Reading a nanobody's interface with ClpS, one mutation at a time

The surface this nanobody covers is made of two helices and a neighboring loop, with an exposed hydrophobic patch bordered by charged side chains. It belongs to ClpS, the Clp protease adaptor, from a bacterium of the Bacteroidota/Chlorobiota group.

The target sequence is: MTQANKPASTEETLELEDVETSASEPWRVILYNDEDHTFEEVIAQLIKAIQCTREKASQLTFEVHHHGSAVVYEGEFDKALRVKAILEEIDLITEIKG

The starting nanobody, 119 residues long, is: QLQLVESGGGLVQPGGSLRLSCEASGFTFSRNEFYWYRQAPGKQRELVAFISTDGYANYADSVKGRFTISRDNAKNTVYLQMNSLRPEDTAIYYCVTLLRVRGRTRYYWGKGTPVTVSS

On the target, F39, I43 and F62 form the patch. Around it lie E40, E41, R54, E55, S58, H65 and H66, and the loop runs from E35 to T38. The nanobody meets this surface with its three binding loops, CDR1 to CDR3, and part of its framework.

Every structure and outcome here is a computed prediction, and none is a laboratory measurement. Each variant is compared with the reference, the best design so far, which at first is the starting nanobody.

1. Binder Y56, in CDR2, lies against target R54, E55 and S58. Would Y56D tighten or loosen the grip on the target? Loosen it greatly, the prediction says. The variant has no reliable placement on ClpS, so its contacts cannot be read. Aspartate probably offers too little surface to cover this stretch of helix, and it brings a negative charge near target E55.

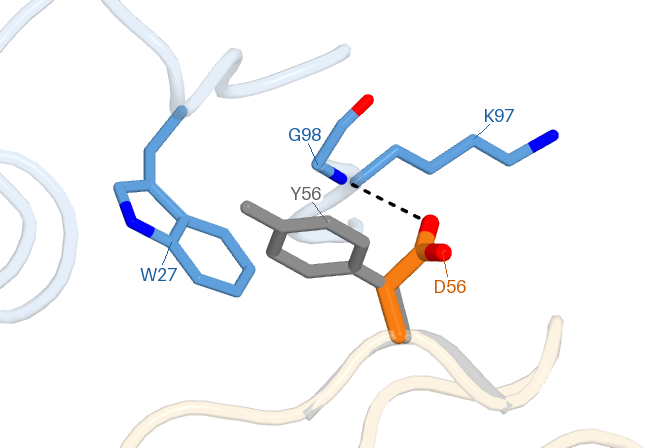
Y56D with the old binder laid onto the new pose, showing the old side chain in gray, the new one in orange, and target W27, K97 and G98 in blue. The close-ups each come from a single predicted structure, whose polar contacts are dashed; the text goes by what most predictions agree on, which may be fewer bonds.

2. Binder F50, also in CDR2, rests on target F39, I43 and F62. If the budget covers only variants that improve binding, does F50N qualify? It doesn't; predicted binding falls steeply. No trustworthy pose emerges, plausibly because a small polar amide is a poor partner for three hydrophobic side chains.

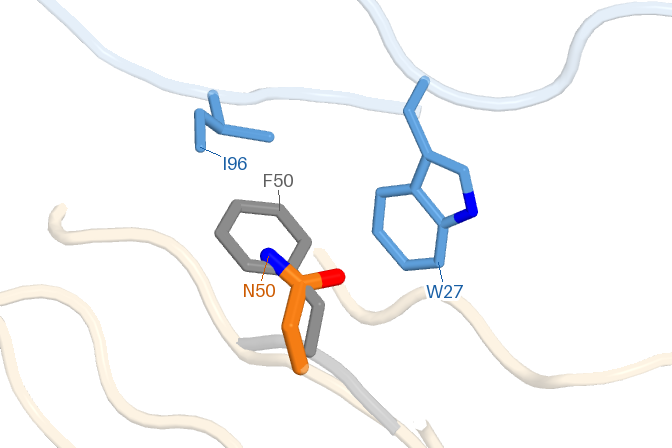
F50N with the old binder laid onto the new pose, alongside target W27 and I96.

3. In CDR2, binder S52 touches target E40 and hydrogen-bonds to target R54. Does the S52H variant bind less well than the reference? Yes, it is predicted to bind less well. Its position on the target is uncertain, but a histidine ring may be too bulky for the space beside these two charged residues.

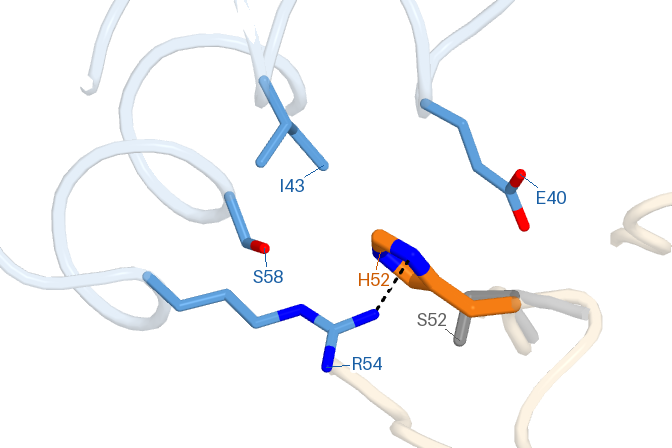
S52H with target E40, I43, R54 and S58.

4. Binder D54, in CDR2, forms a salt bridge with target R54 while sitting near the like charge of target E40. Is D54Y a gain or a loss for binding? Seemingly a large loss, as modelled. The complex has no dependable arrangement. Tyrosine removes the repulsion but cannot form the salt bridge, which may matter more.

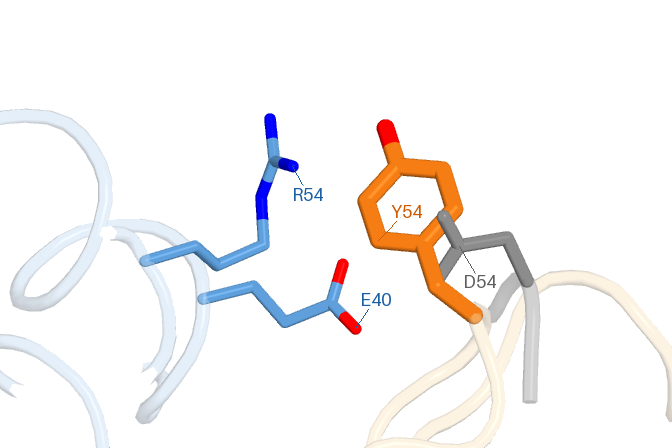
D54Y with target E40 and R54.

5. Binder L98, in CDR3, only grazes target H37 and T38. Would L98P tighten or loosen the grip? Tighten it, by a large predicted margin. Proline settles against target T38, while binder E33 gains contact with target E40 and binder Y107 gains a hydrogen bond to the backbone of target H37. Proline restricts its own backbone, so it may hold CDR3 in a shape that suits the target loop. L98P is carried forward in the new reference.

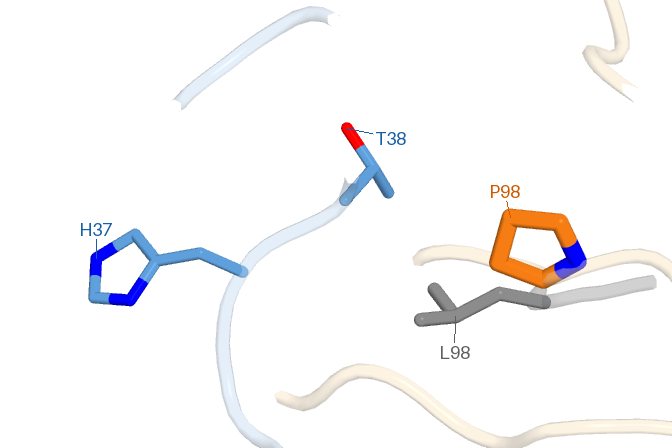
L98P with target H37 and T38.

6. D54P replaces the binder aspartate that pairs with target R54 and lies near target E40. Does it earn a place on a budget reserved for better binders? It doesn't; computed binding drops sharply. Proline merely brushes target E40, and the salt bridge is gone. Binder L47 also loses a backbone hydrogen bond to target H66, and binder T105 loses contact with target D36. The missing charge is a likely cause, perhaps compounded by strain in CDR2.

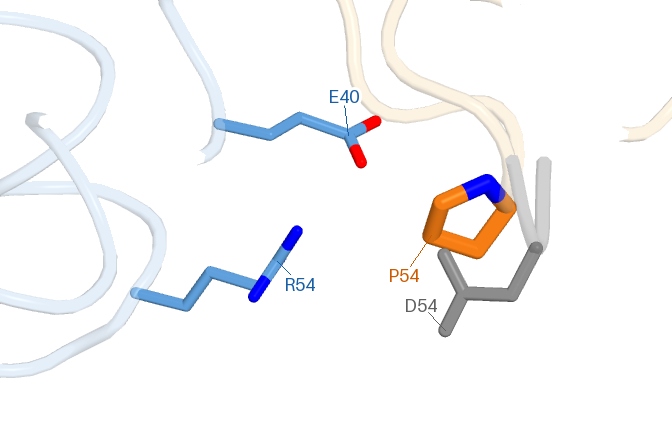
D54P with target E40 and R54.

7. D54E keeps the binder's negative charge beside target R54 and E40 but adds a carbon to the side chain. Does this variant bind less well than the reference? Yes, far less well in the prediction. Glutamate makes no salt bridge and only skims target E40, and the bond from binder L47 to target H66 is lost again. Charge alone is apparently not enough: the pairing seems to need aspartate's shorter reach.

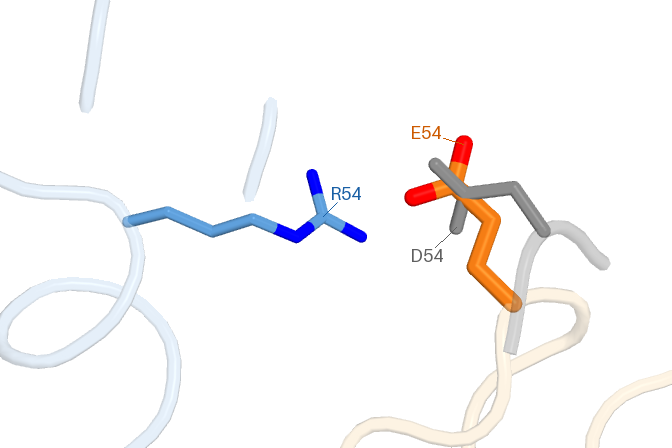
D54E with target R54.

8. Binder E33, in CDR1, sits against target T38, F39 and E40 and hydrogen-bonds to the backbone of the latter two, despite sharing E40's charge. Should E33S count as a gain or a loss? A heavy loss in predicted binding. Serine scarcely reaches target E40, and binder R100 and T105 lose contacts with target D36. Backbone NH groups at the start of a helix are good partners for a carboxylate, and serine is probably too short to reach them.

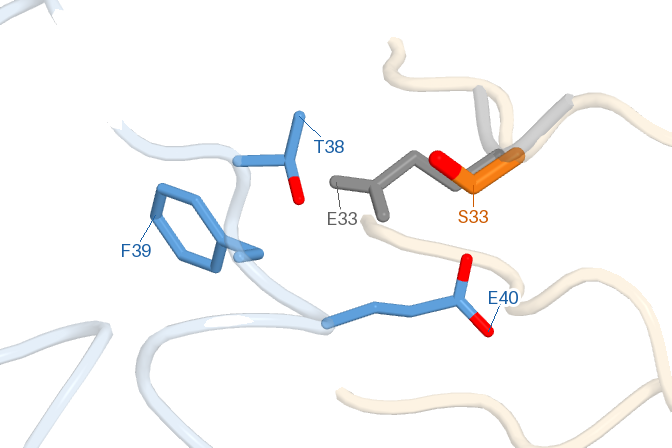
E33S with target T38, F39 and E40.

9. S52K puts a lysine where the binder's serine meets target E40 and R54. Would it strengthen or weaken the hold? Weaken it severely, according to the prediction, which finds no convincing pose. Lysine could in principle pair with target E40, but it is long for this space and would also bring a positive charge near target R54.

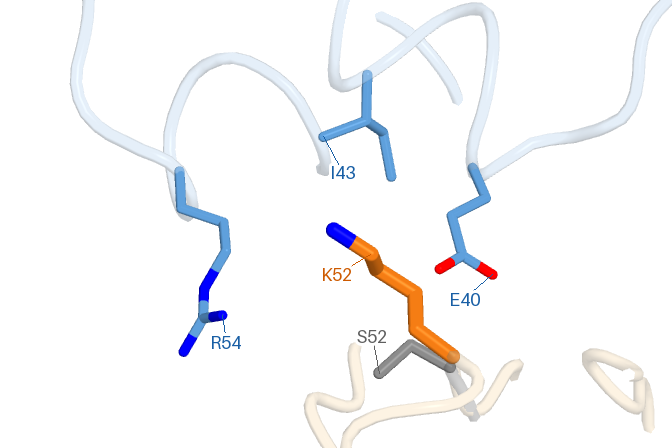
S52K with target E40, I43 and R54.

10. In the reference, binder F50 contacts target F39, E40, I43 and F62. With room only for improvements, does F50A make the cut? It doesn't; modelled binding goes down a long way. Alanine still touches target F39 and F62 but no longer reaches E40 or I43. A nonpolar side chain seems insufficient here unless it is also large enough to span the patch.

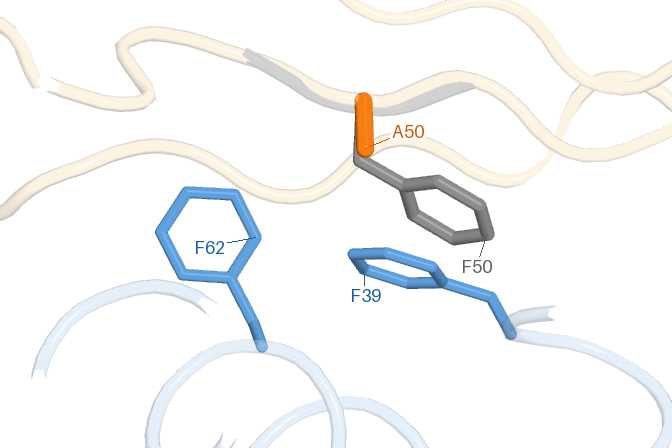
F50A with the old binder laid onto the new pose, alongside target F39 and F62.

11. S52A removes the hydroxyl from the binder serine that touches target E40 and hydrogen-bonds to target R54. Does this variant bind less well than the reference? No, it is predicted to bind better. Alanine keeps the E40 contact and gives up the hydrogen bond, so the contacts alone do not explain the gain. Perhaps this tight space favors a small group that is cheaper to shield from water. S52A joins L98P in the reference.

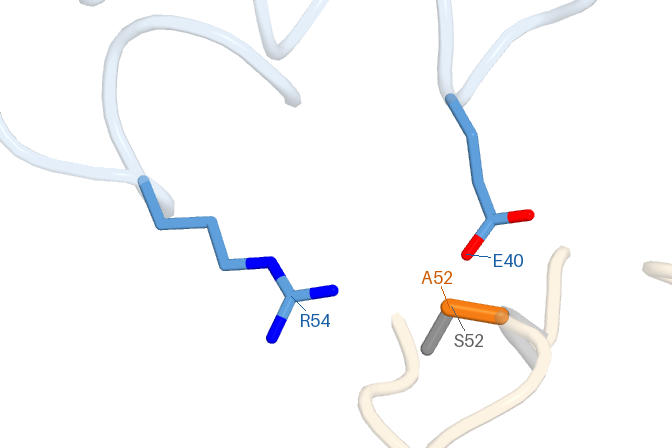
S52A with target E40 and R54.

12. Binder Y56 now leans on target R54 and S58. Is Y56N likely to be a gain or a loss? A large loss, going by computed binding. Asparagine hydrogen-bonds to target S58 but leaves R54, and that lost packing is a plausible cause. Binder E46 and A60 gain contacts with target H66 and F62, respectively. Meanwhile binder E33 and Y35 lose hydrogen bonds to target T38 and the F39 backbone, and binder F50 parts from target E40.

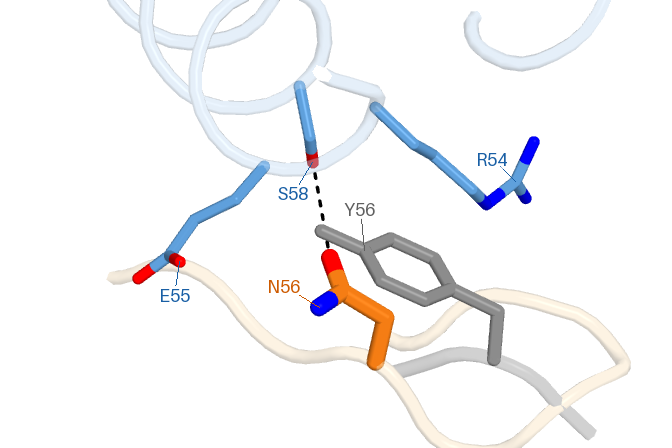
Y56N with target R54, E55 and S58.

13. Y56I swaps the same binder ring, lying on target R54 and S58, for a branched hydrocarbon. Would it tighten or loosen the grip? Neither, likely; predicted binding is about the same, and the reference keeps its tyrosine. Isoleucine lies against target R54 and E55, suggesting that nonpolar bulk can stand in for the ring. Binder A60 gains contact with target H66, while binder Y37 loses its packing against target H65. The two hydrogen bonds lost with Y56N vanish here too, so they are unlikely to explain that variant's drop.

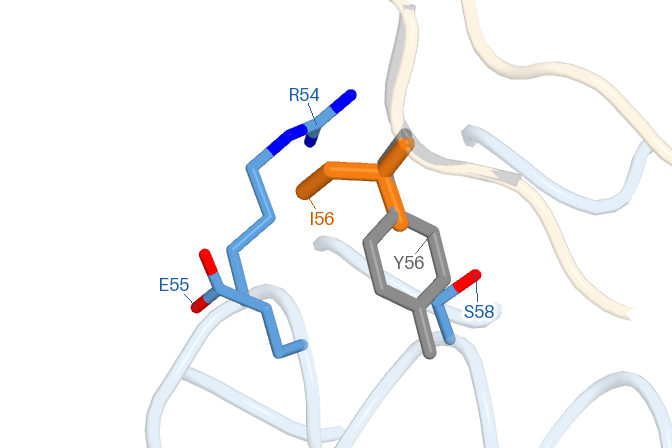
Y56I with the old binder laid onto the new pose, alongside target R54, E55 and S58.

14. Binder E33 currently hydrogen-bonds to target T38 and to the backbone of target F39 and E40. If only stronger binders are worth paying for, does E33Y qualify? It doesn't; binding is expected to be much weaker. The nanobody finds no well-defined position. Tyrosine has the length that serine lacks, but it is bulky and has no carboxylate, which fits the idea that the start of this helix favors an acidic partner.

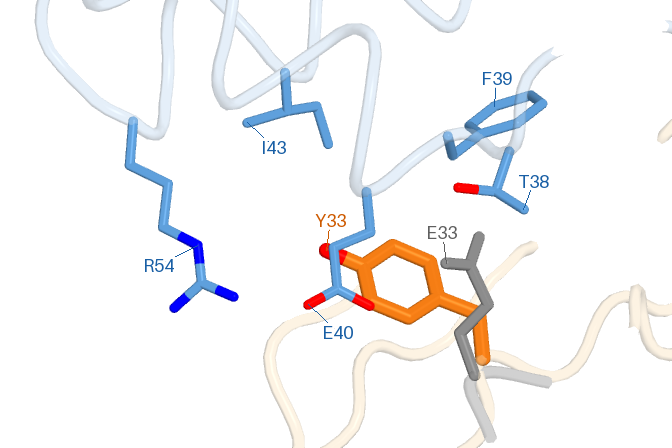
E33Y with target T38, F39, E40, I43 and R54.

15. Binder Y107, in CDR3, hydrogen-bonds to the backbone of target H37. Does the Y107V variant bind less well than the reference? Yes, less well, as modelled. Valine makes no consistent contact with the target, and binder E33 loses its hydrogen bond to target T38. A short side chain without a hydroxyl presumably cannot bridge the gap to the loop.

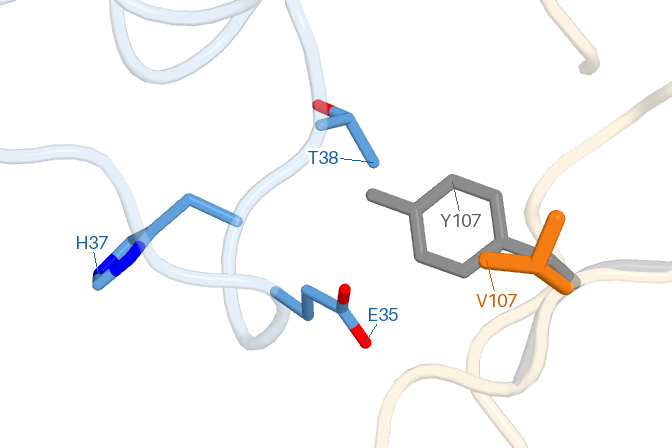
Y107V with target E35, H37 and T38.

16. F50I keeps a hydrophobic residue where the binder's ring covers target F39, E40, I43 and F62. Is that a gain or a loss for binding? The prediction points to a large loss. Like alanine, isoleucine reaches only target F39 and F62. Binder A60 and Y107 pick up contacts with target F62 and E35, but binder E33, Y35 and N58 lose hydrogen bonds to the target. The broad, flat ring appears to fit this patch in a way a branched chain cannot.

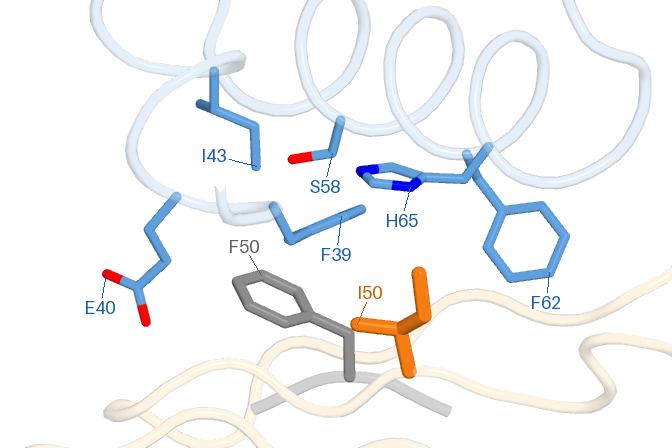
F50I with target F39, E40, I43, S58, F62 and H65.

17. Binder T105, in CDR3, touches target D36 and hydrogen-bonds to its backbone. On a budget for improvements only, does T105L qualify? It qualifies; predicted binding goes up. Leucine gives up that hydrogen bond but stretches along target D36, H37 and T38. The wider contact probably outweighs both this loss and that of the bond from binder Y35 to the target F39 backbone. The reference now carries T105L with L98P and S52A.

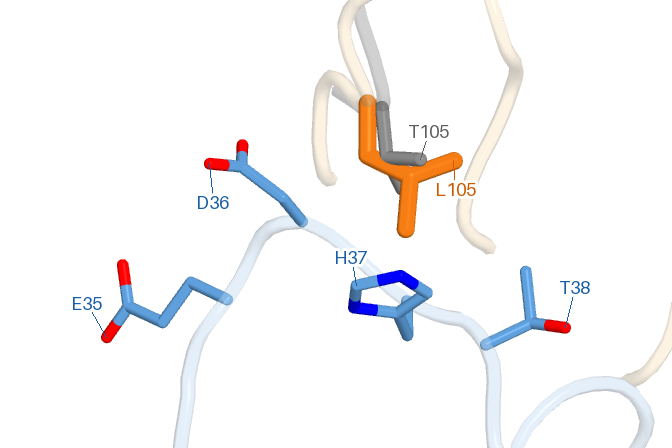
T105L with target E35, D36, H37 and T38.

18. F50K replaces the binder ring on target F39, E40, I43 and F62 with a long, charged side chain. Does it pass the same budget test? It doesn't; computed binding falls far below the reference. No credible pose is found. Lysine lacks the ring's shape, and burying its charge against a hydrophobic patch is likely to be costly.

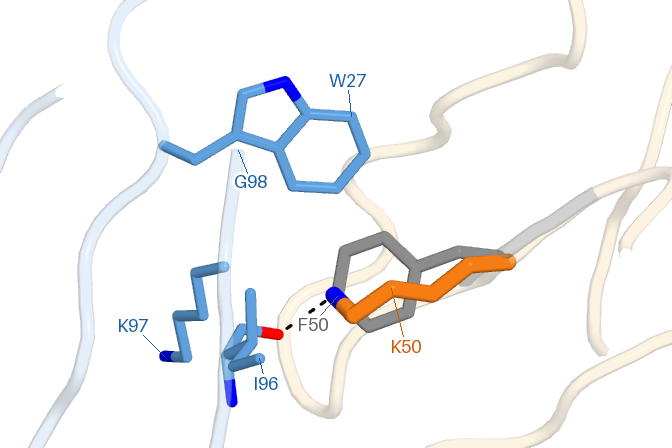
F50K with the old binder laid onto the new pose, alongside target W27, I96, K97 and G98.

19. Y56R puts arginine where the binder's tyrosine rests on target R54 and S58. Does this variant bind less well than the reference? Yes, it is predicted to bind far less well. Arginine still lies against target R54, but now two positive charges sit close together, and repulsion probably spoils the contact. Binder F50 also loses touch with target E40, and binder N58 loses its hydrogen bond to target S58.

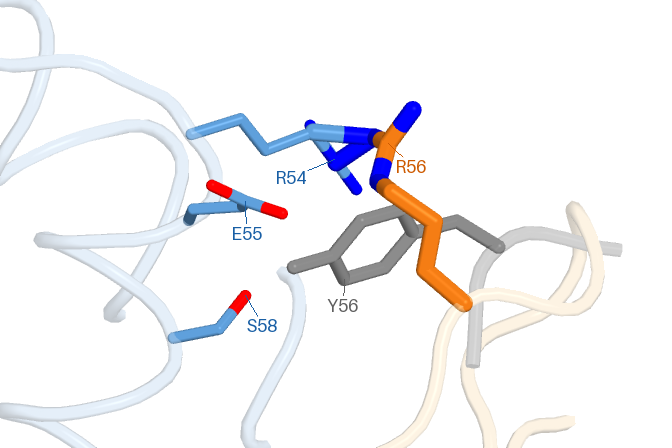
Y56R with target R54, E55 and S58.

The best design of the series carries S52A, L98P and T105L. It is predicted to bind far better than the starting nanobody, and its interface is modelled with confidence.

Its sequence is: QLQLVESGGGLVQPGGSLRLSCEASGFTFSRNEFYWYRQAPGKQRELVAFIATDGYANYADSVKGRFTISRDNAKNTVYLQMNSLRPEDTAIYYCVTPLRVRGRLRYYWGKGTPVTVSS

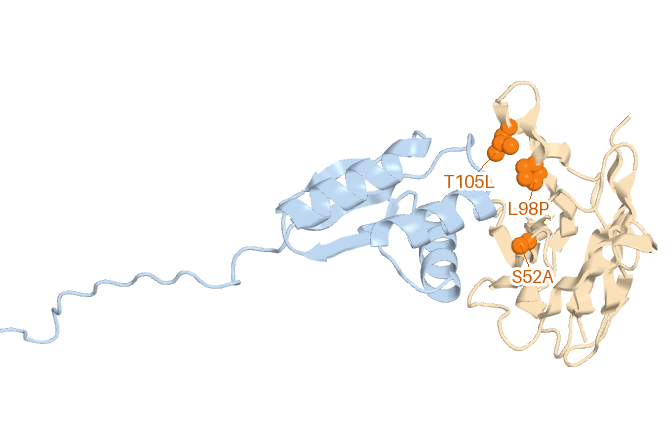
The whole final complex, with the target in pale blue, the binder in pale orange and the side chains that differ from the start as orange spheres.

So what does this surface of ClpS want from a binder? At the center, the predictions favor phenylalanine at binder position 50, spanning target F39, I43 and F62. Beside it they favor two precisely placed acids: binder E33 against the backbone of target F39 and E40, and binder D54 paired with target R54. Both sit near the like charge of target E40, yet every replacement tried fares much worse.

Around that core, the predictions favor a small residue at binder position 52, with alanine ahead of serine, and uncharged bulk at 56, where tyrosine and isoleucine do about equally well. Along the target loop they favor proline at binder position 98, leucine at 105 and tyrosine at 107. Binder Y35, Y37, L47, T53 and N58 also make contacts, and binder R100 forms a salt bridge with target E41, but no variant tests these positions.

The predictions argue against trading the ring at 50 for a small, branched, polar or charged side chain, crowding position 52, or putting a charged or short polar residue at 56. They also discourage shortening 107 to valine and replacing either acid, even by a change as mild as D54E.